Biochemist: The target is a dystroglycan-type cadherin-like domain-containing protein from Actinomycetes, and the binder is a 64-residue minibinder.
Target sequence: MVAPEPKLGTAPLPAPHDGDLYETRVTTNTPATVRYEVTGGALPKGPRLNKDTGGITGVPEDETKAECTVTARNTDGLPDARATYTITVRPLTPAR
Starting binder sequence: MHWEPGPGLKGFYWRIVRLSPHRFRLSQLILERFYRMRRSADLASEAEAREVLEQLMRHFARRQ

The predicted pose of the binder on its target:
Amino acid sequence: MVAPEPKLGTAPLPAPHDGDLYETRVTTNTPATVRYEVTGGALPKGPRLNKDTGGITGVPEDETKAECTVTARNTDGLPDARATYTITVRPLTPAR
Amino acid sequence: MHWEPGPGLKGFYWRIVRLSPHRFRLSQLILERFYRMRRSADLASEAEAREVLEQLMRHFARRQ
């Protein structure tokens, strides 16, 4: 049985504001079980990657433009999938 | 009462609800004169939800 090589989605990730409760997800093109890992760059300060779901959840703390590479590791011996994402954290306007 | 106040945080309320053994919904409610906001995120454990809650409270405190 030959499965297609896994690939990560290329859709842009949402750009949160500093201090927002942020939730997004990276996804693969395959139903196969994969484990997700940041293997290059870094997420913005605050959010964390869930290695099992690909969910990125947390509260960004700094105005920044973060670039990170996510690797989805296939458990069946197929090649890993990688993609680079940018998360831009925008400043929040003061509430006055 | 379903919402918990953030200690020392005026207008900040929170709630963590277990939806399933591995799914916890953290909710945030902000009530200010001209701003009302409710947001939620699902996390895999209560510990993760509480870590995010601490991030939210820390950020909110800096803005008061």
All structures and binding effects here are computed estimates, and only experiments could confirm them.

Biochemist: Trial 1 pairs two swaps on the binder's third strand, Ala41Gly + Leu43Phe. What happens?

Structural biologist: Predicted binding is weaker, so the starting design remains the baseline. There, binder Ala41 packs against target Leu21 and Glu23, and binder Leu43 against target Thr57. The model finds no reliable placement for Gly41 or Phe43. One side chain shrinks and the other grows, and the trial can't say which matters.

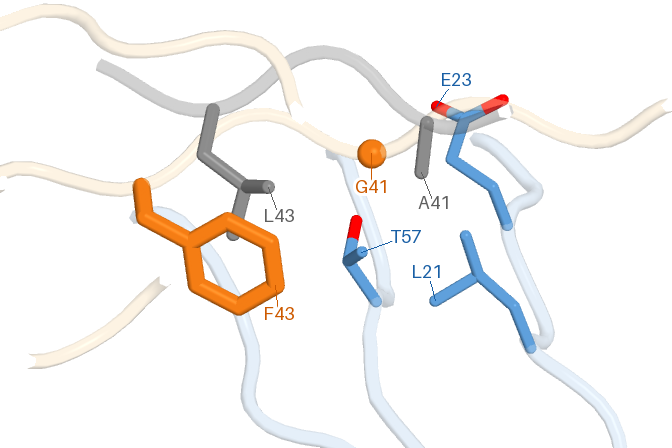
Close-up of Ala41Gly + Leu43Phe near target Leu21, Glu23 and Thr57, with the old side chains gray, the new ones orange and the target's residues blue. These views use one predicted model apiece and draw its polar contacts as dashes; the text goes by what most predictions agree on, which may be fewer bonds.

Biochemist: Trial 2 moves to the binder's helix, with Leu56Ala. Leu56 sits against target Leu21 and Val59. How does the smaller side chain fare?

Structural biologist: Predicted affinity rises, and Leu56Ala enters the baseline. Ala56 keeps Val59 but gives up Leu21. Elsewhere, binder Gln28 gains hydrogen bonds to the backbone of target Gly19 and Leu21 and packs on Asp20, while Leu43, Val52 and Gln55 each lose a packing contact. Perhaps the smaller side chain lets the binder settle differently, at a net gain.

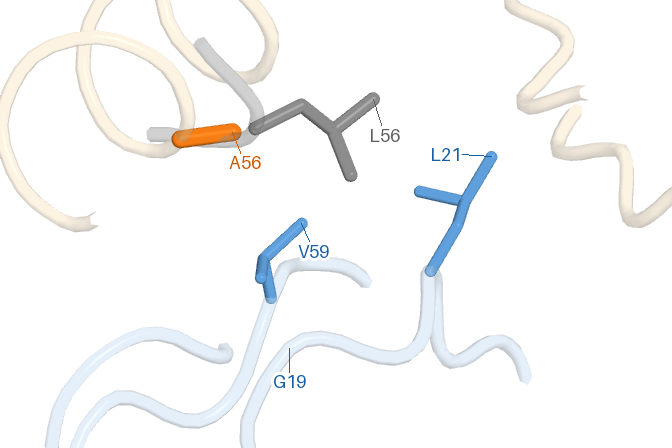
Close-up of Leu56Ala near target Gly19, Leu21 and Val59.

Biochemist: Trial 3 is Glu32Met, on the binder's second strand. What does losing the acid do?

Structural biologist: The predicted effect is negative, and the baseline stands. Glu32 forms a salt bridge with target Arg96, hydrogen-bonds to its backbone and packs against it. Methionine has no charge to offer the arginine, which may be the cost, though Met32 has no dependable modelled position to check.

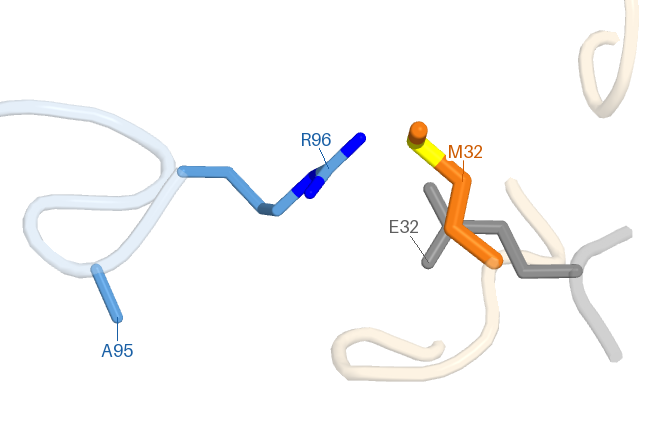
Close-up of Glu32Met near target Ala95 and Arg96.

Biochemist: Trial 4 returns to the third strand with a single swap, Ala41His. Does the site take a larger, polar ring?

Structural biologist: It is predicted to diminish binding by a large margin, so alanine stays. Ala41 still packs on target Leu21 and Glu23 in the baseline. Histidine is much bulkier and may not fit there, but its placement is too uncertain to show what goes wrong.

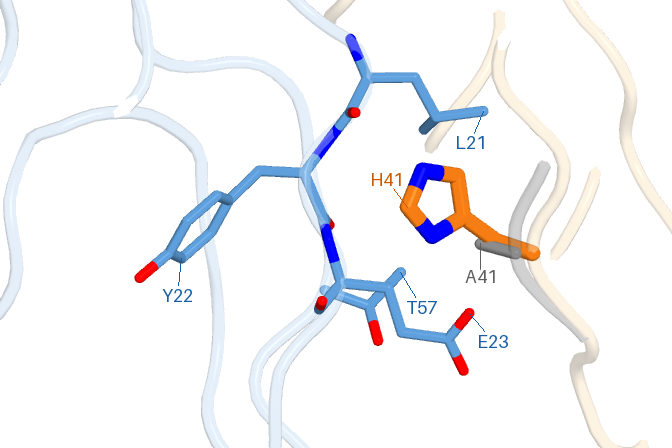
Close-up of Ala41His, laid onto the earlier design's pose, near target Leu21, Tyr22, Glu23 and Thr57.

Biochemist: Trial 5 is His59Asn, far along the helix. Can asparagine stand in for histidine?

Structural biologist: Predicted binding is much weaker, and His59 is kept. In the baseline, His59 hydrogen-bonds to target Asp18 and to the backbone of Glu61, and packs on Glu61. Asparagine is polar too, but smaller and without the aromatic ring, so it may not cover the same contacts. The variant has no trustworthy pose to confirm that.

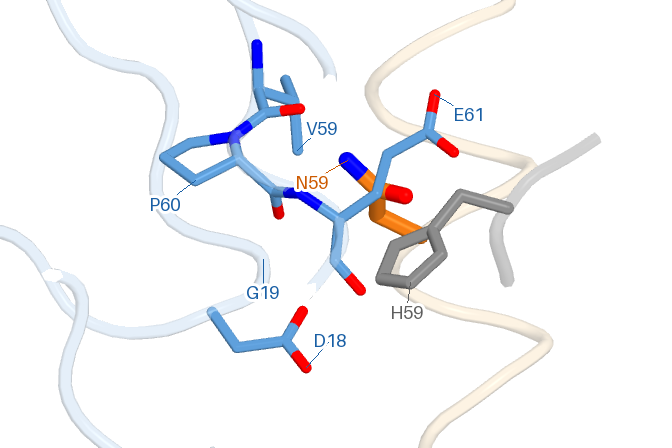
Close-up of His59Asn, laid onto the earlier design's pose, near target Asp18, Gly19, Val59, Pro60 and Glu61.

Biochemist: Trial 6 combines Arg39Leu + Ala41His, both on the third strand. What is the result?

Structural biologist: Predicted affinity falls sharply, and neither swap is carried forward. Arg39 makes a salt bridge with target Asp20 and packs on Asp20 and Leu21; leucine can't supply that charge. However, Ala41His alone already has a large negative effect in trial 4, so this pair says little about Arg39Leu itself. Neither new side chain is placed with confidence.

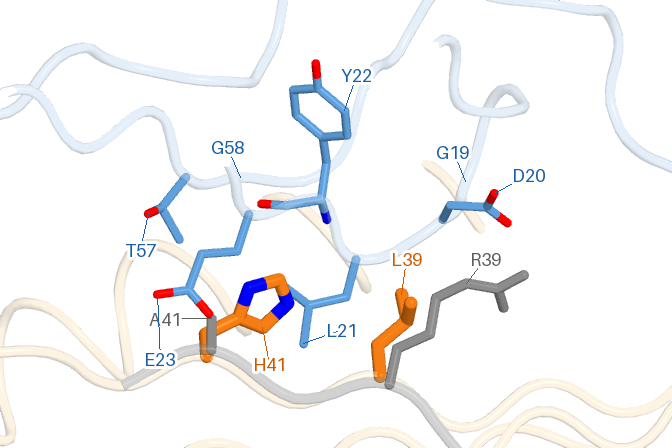
Close-up of Arg39Leu + Ala41His, laid onto the earlier design's pose, near target Gly19, Asp20, Leu21, Tyr22, Glu23, Thr57 and Gly58.

Biochemist: Trial 7 revisits the second strand with Glu32Ala. What does this shorter, uncharged residue do?

Structural biologist: Predicted binding is weaker again, and Glu32 stays. This time the loss is visible: Ala32 has no lasting contact with the target, so the interactions with Arg96 are gone. Gln28 also loses its hydrogen bond to the Gly19 backbone, and both Gln28 and Arg39 stop packing on Asp20. Asp42 gains a hydrogen bond to target Glu23 through its own backbone, and Leu43 and Val52 regain Thr57 and Gly58, but these apparently don't compensate.

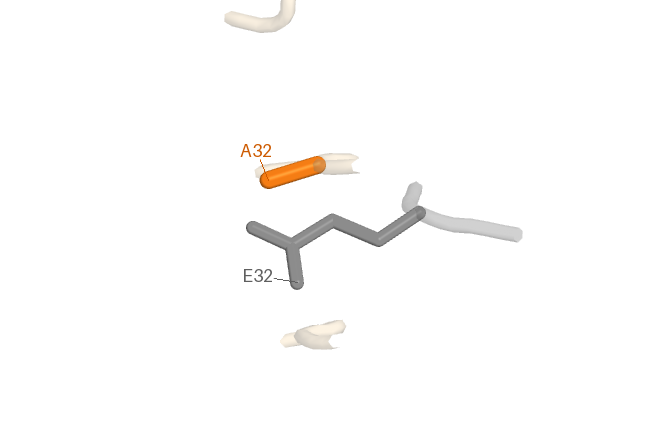
Close-up of Glu32Ala, with the old binder laid onto the new pose and no target residue near enough to be drawn.

Biochemist: Trial 8 tries Ala41Gln. Is a flexible polar side chain tolerated beside Leu21 and Glu23?

Structural biologist: It is predicted to diminish binding greatly, and the baseline is unchanged. Like histidine, glutamine is larger and more polar than alanine, and either property could be the problem. With no confident position for Gln41, the contacts can't decide between them.

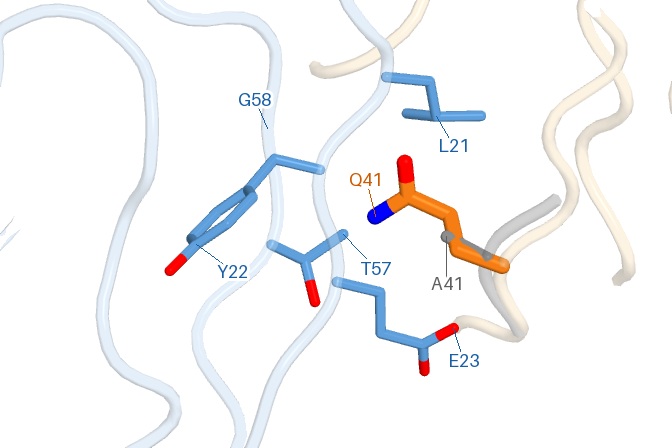
Close-up of Ala41Gln, laid onto the earlier design's pose, near target Leu21, Tyr22, Glu23, Thr57 and Gly58.

Biochemist: Trial 9 joins Ala41His + Glu51Asp. Glu51 lies on the helix and forms a salt bridge with target Arg48. What follows?

Structural biologist: The predicted effect is strongly negative, so both positions revert. Aspartate keeps the negative charge on a shorter side chain, but Ala41His accompanies it and does badly alone. Glu51Asp therefore remains unjudged, and neither residue is modelled reliably.

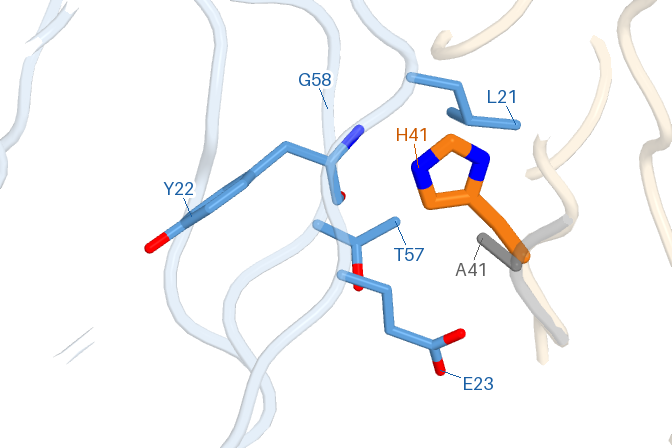
Close-up of Ala41His, laid onto the earlier design's pose, near target Leu21, Tyr22, Glu23, Thr57 and Gly58.

Biochemist: Trial 10 is Gln28Val, on the second strand. Gln28 hydrogen-bonds to the backbone of target Gly19 and Leu21. What happens when an apolar residue replaces it?

Structural biologist: Predicted binding is far stronger, and Gln28Val joins the baseline. Val28 gives up those hydrogen bonds and the packing on Asp20 but keeps Leu21, an apolar partner that plausibly suits it. The whole pose shifts as well: Tyr35 now packs on target Ala95, Leu43 on Thr57, and Glu48 hydrogen-bonds to Asn50. Some contacts disappear, including Ala41 with Glu23 and Ala56 with Val59.

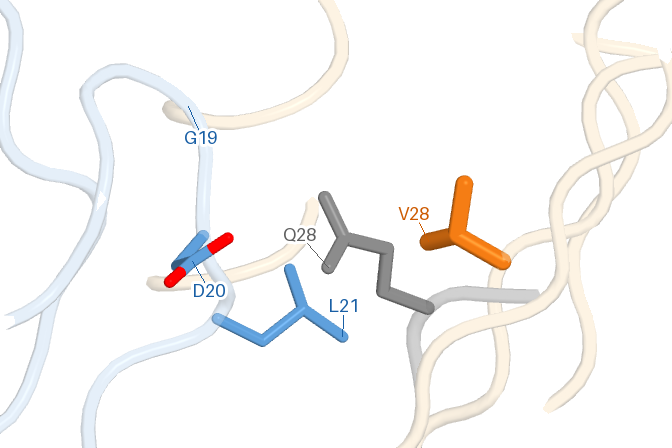
Close-up of Gln28Val near target Gly19, Asp20 and Leu21.

Biochemist: Trial 11 makes neighbouring swaps, Arg39Ser + Ser40Asn. How do they fare?

Structural biologist: Predicted affinity falls, and the baseline holds. Ser39 still packs on target Leu21 but loses the salt bridge with Asp20, as expected for an uncharged residue. Residue 40 has only marginal contact before and after. Binder Arg63 also loses its salt bridge with Asp18, while Arg58 gains one with Glu61. The loss of charge at 39 is a likely factor, though the swaps aren't separated.

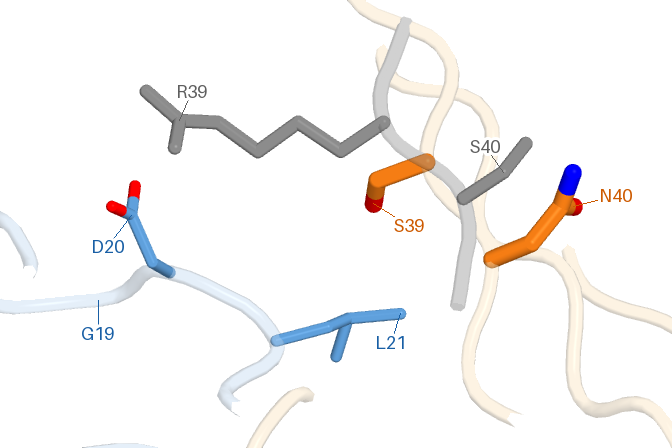
Close-up of Arg39Ser + Ser40Asn near target Gly19, Asp20 and Leu21.

Biochemist: Trial 12 trims the helix with Val52Ala. Val52 packs on target Thr57 and Gly58. Is alanine enough?

Structural biologist: Predicted binding is much weaker, so valine remains. Alanine is smaller and may leave that packing incomplete, but Ala52 has no settled position in the model, so this stays an inference.

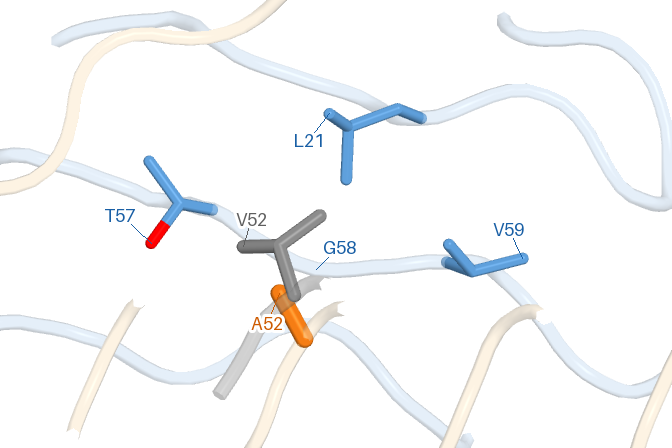
Close-up of Val52Ala near target Leu21, Thr57, Gly58 and Val59.

Biochemist: Trial 13 goes larger at the same position and adds a helix neighbour: Glu48Phe + Val52Met. What changes?

Structural biologist: The pair is predicted to diminish binding heavily, and neither swap is kept. Met52 holds Thr57 and Gly58 and even adds Leu21, so packing at 52 doesn't explain the drop. Phe48 can't replace glutamate's hydrogen bond to target Asn50 and finds no steady partner. That may contribute, but the two swaps are tested only together.

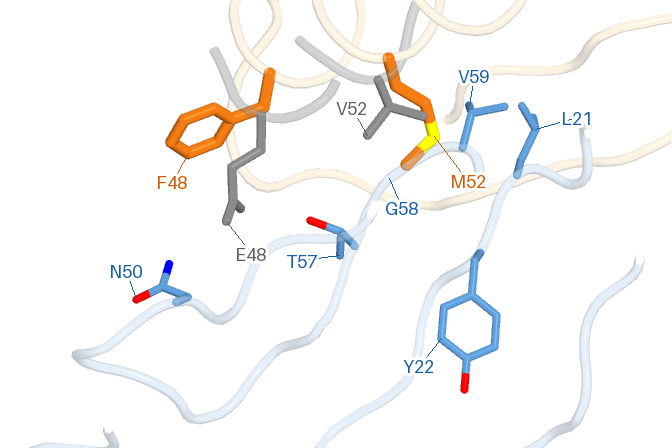
Close-up of Glu48Phe + Val52Met near target Leu21, Tyr22, Asn50, Thr57, Gly58 and Val59.

Biochemist: Trial 14 is Arg39Tyr. Can an aromatic ring serve beside Asp20 and Leu21?

Structural biologist: Predicted affinity drops steeply, and Arg39 stays. Tyrosine could in principle pack on target Leu21, but it lacks the positive charge that pairs with Asp20. That is the simplest explanation, although the model gives Tyr39 no firm placement.

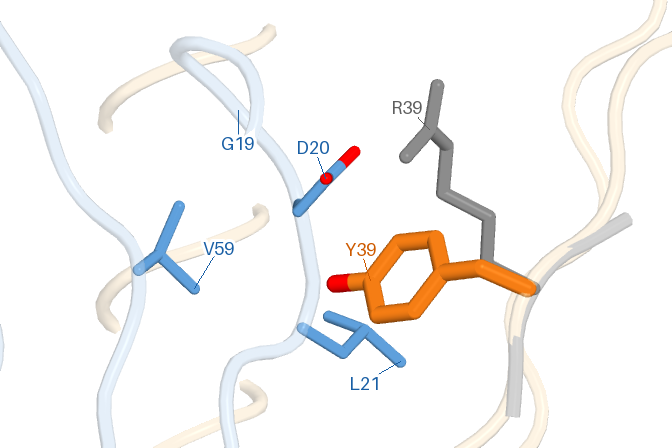
Close-up of Arg39Tyr, laid onto the earlier design's pose, near target Gly19, Asp20, Leu21 and Val59.

Biochemist: Trial 15 is Gln55Glu on the helix, nearly the same size but now charged. Does it matter?

Structural biologist: Yes, the predicted effect is strongly negative, and glutamine is retained. Gln55 hydrogen-bonds to the backbone of target Gly46 and Val59 and packs on Gly46, Gly58 and Val59. With size almost constant, the added negative charge is the likely culprit, though Glu55 isn't confidently positioned.

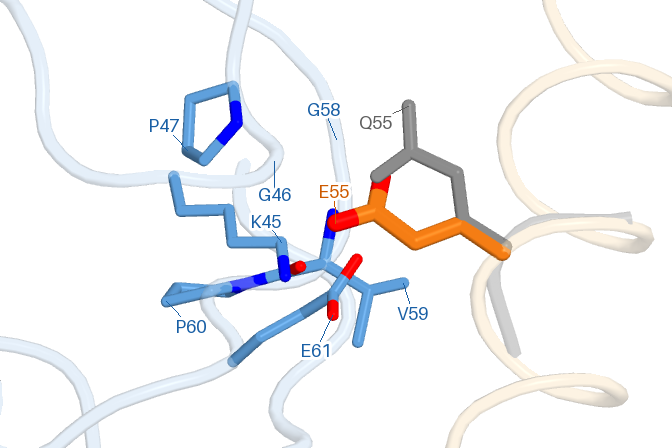
Close-up of Gln55Glu, laid onto the earlier design's pose, near target Lys45, Gly46, Pro47, Gly58, Val59, Pro60 and Glu61.

Biochemist: Trial 16 pairs Val28Pro + Ala56Leu, the second restoring the starting residue. What is the outcome?

Structural biologist: Predicted binding is far weaker, so Val28 and Ala56 stay. Pro28 still touches target Leu21 and Leu56 packs on Val59, yet the pose shifts. Leu26 loses Leu21, Tyr35 loses Ala95, and Arg39 loses its salt bridge with Asp20. Proline is rigid and often disrupts strands, which may play a part, but the pair can't be untangled.

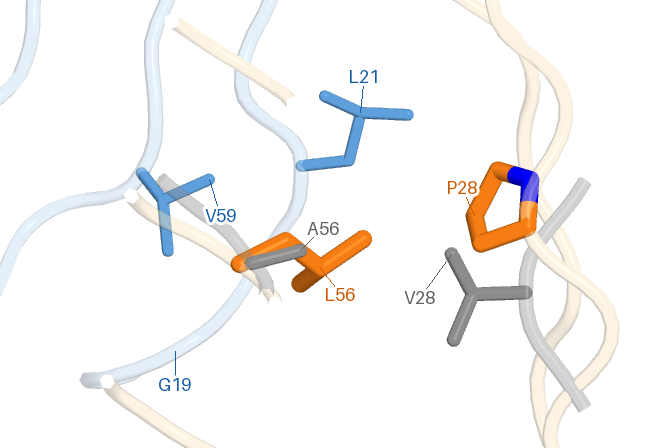
Close-up of Val28Pro + Ala56Leu near target Gly19, Leu21 and Val59.

Biochemist: Trial 17 combines two charge-preserving swaps, Arg39Lys + Glu51Asp. Where does that lead?

Structural biologist: The pair is predicted to boost binding, and both swaps enter the baseline. Lys39 exchanges the Asp20 salt bridge for a hydrogen bond to the backbone of target Gly19 and still packs on Leu21. Glu51 has no steady contact in the preceding baseline, whereas Asp51 forms a salt bridge with target Arg48. Leu43 also gains Glu23, and Val52 gains Leu21. The credit belongs to the pair.

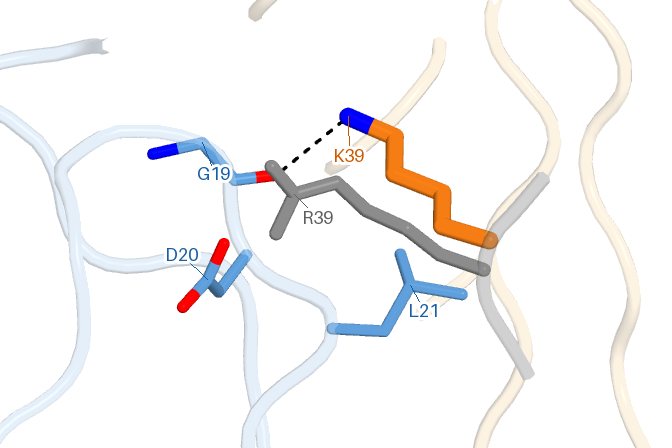
Close-up of Arg39Lys near target Gly19, Asp20 and Leu21.

Biochemist: Which design is the overall best?

Structural biologist: It is the one carrying Leu56Ala, Gln28Val, Arg39Lys and Glu51Asp, with predicted binding far stronger than the start.
Final binder sequence: MHWEPGPGLKGFYWRIVRLSPHRFRLSVLILERFYRMRKSADLASEAEARDVLEQAMRHFARRQ

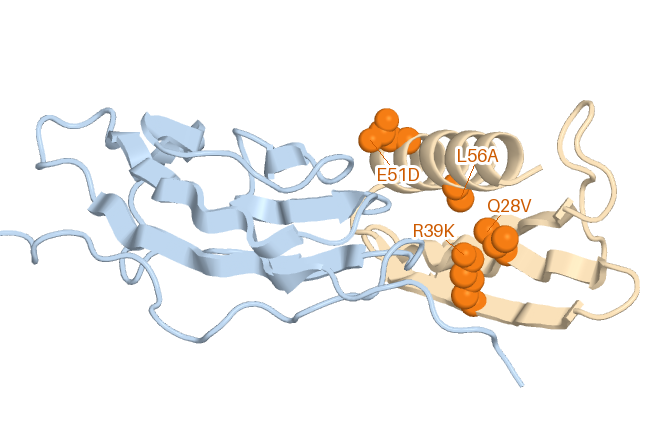
The whole final complex, with the target pale blue, the binder pale orange and the side chains that differ from the start shown as orange spheres.

Biochemist: What, then, does this target want from a binder?

Structural biologist: The predictions favor an apolar patch around target Leu21, built from binder Leu26, Val28 and a small Ala41. Histidine and glutamine at 41 both fare badly. Position 28 prefers valine to glutamine; proline is a doubtful choice, tested only alongside Ala56Leu. At 56, alanine beats leucine in the one direct comparison.

Position 39 favors a positive charge near Asp20 and Gly19: lysine does well alongside Asp51, while tyrosine does poorly. An acid at 51 suits target Arg48, with aspartate favored only as part of that pair. On the helix, Val52 should not shrink to alanine, Gln55 should stay neutral, and His59 should not become asparagine. Glu48 offers Asn50 a hydrogen bond, though its value is never isolated.

Glu32 helps in the earlier pose, where both replacements weaken predicted binding, but it is not among the final contacts. The main things to avoid are bulk or polarity at 41, lost charge at 39 and added negative charge at 55. One spot left to examine is binder Arg58, which lies close to the like-charged target Arg48.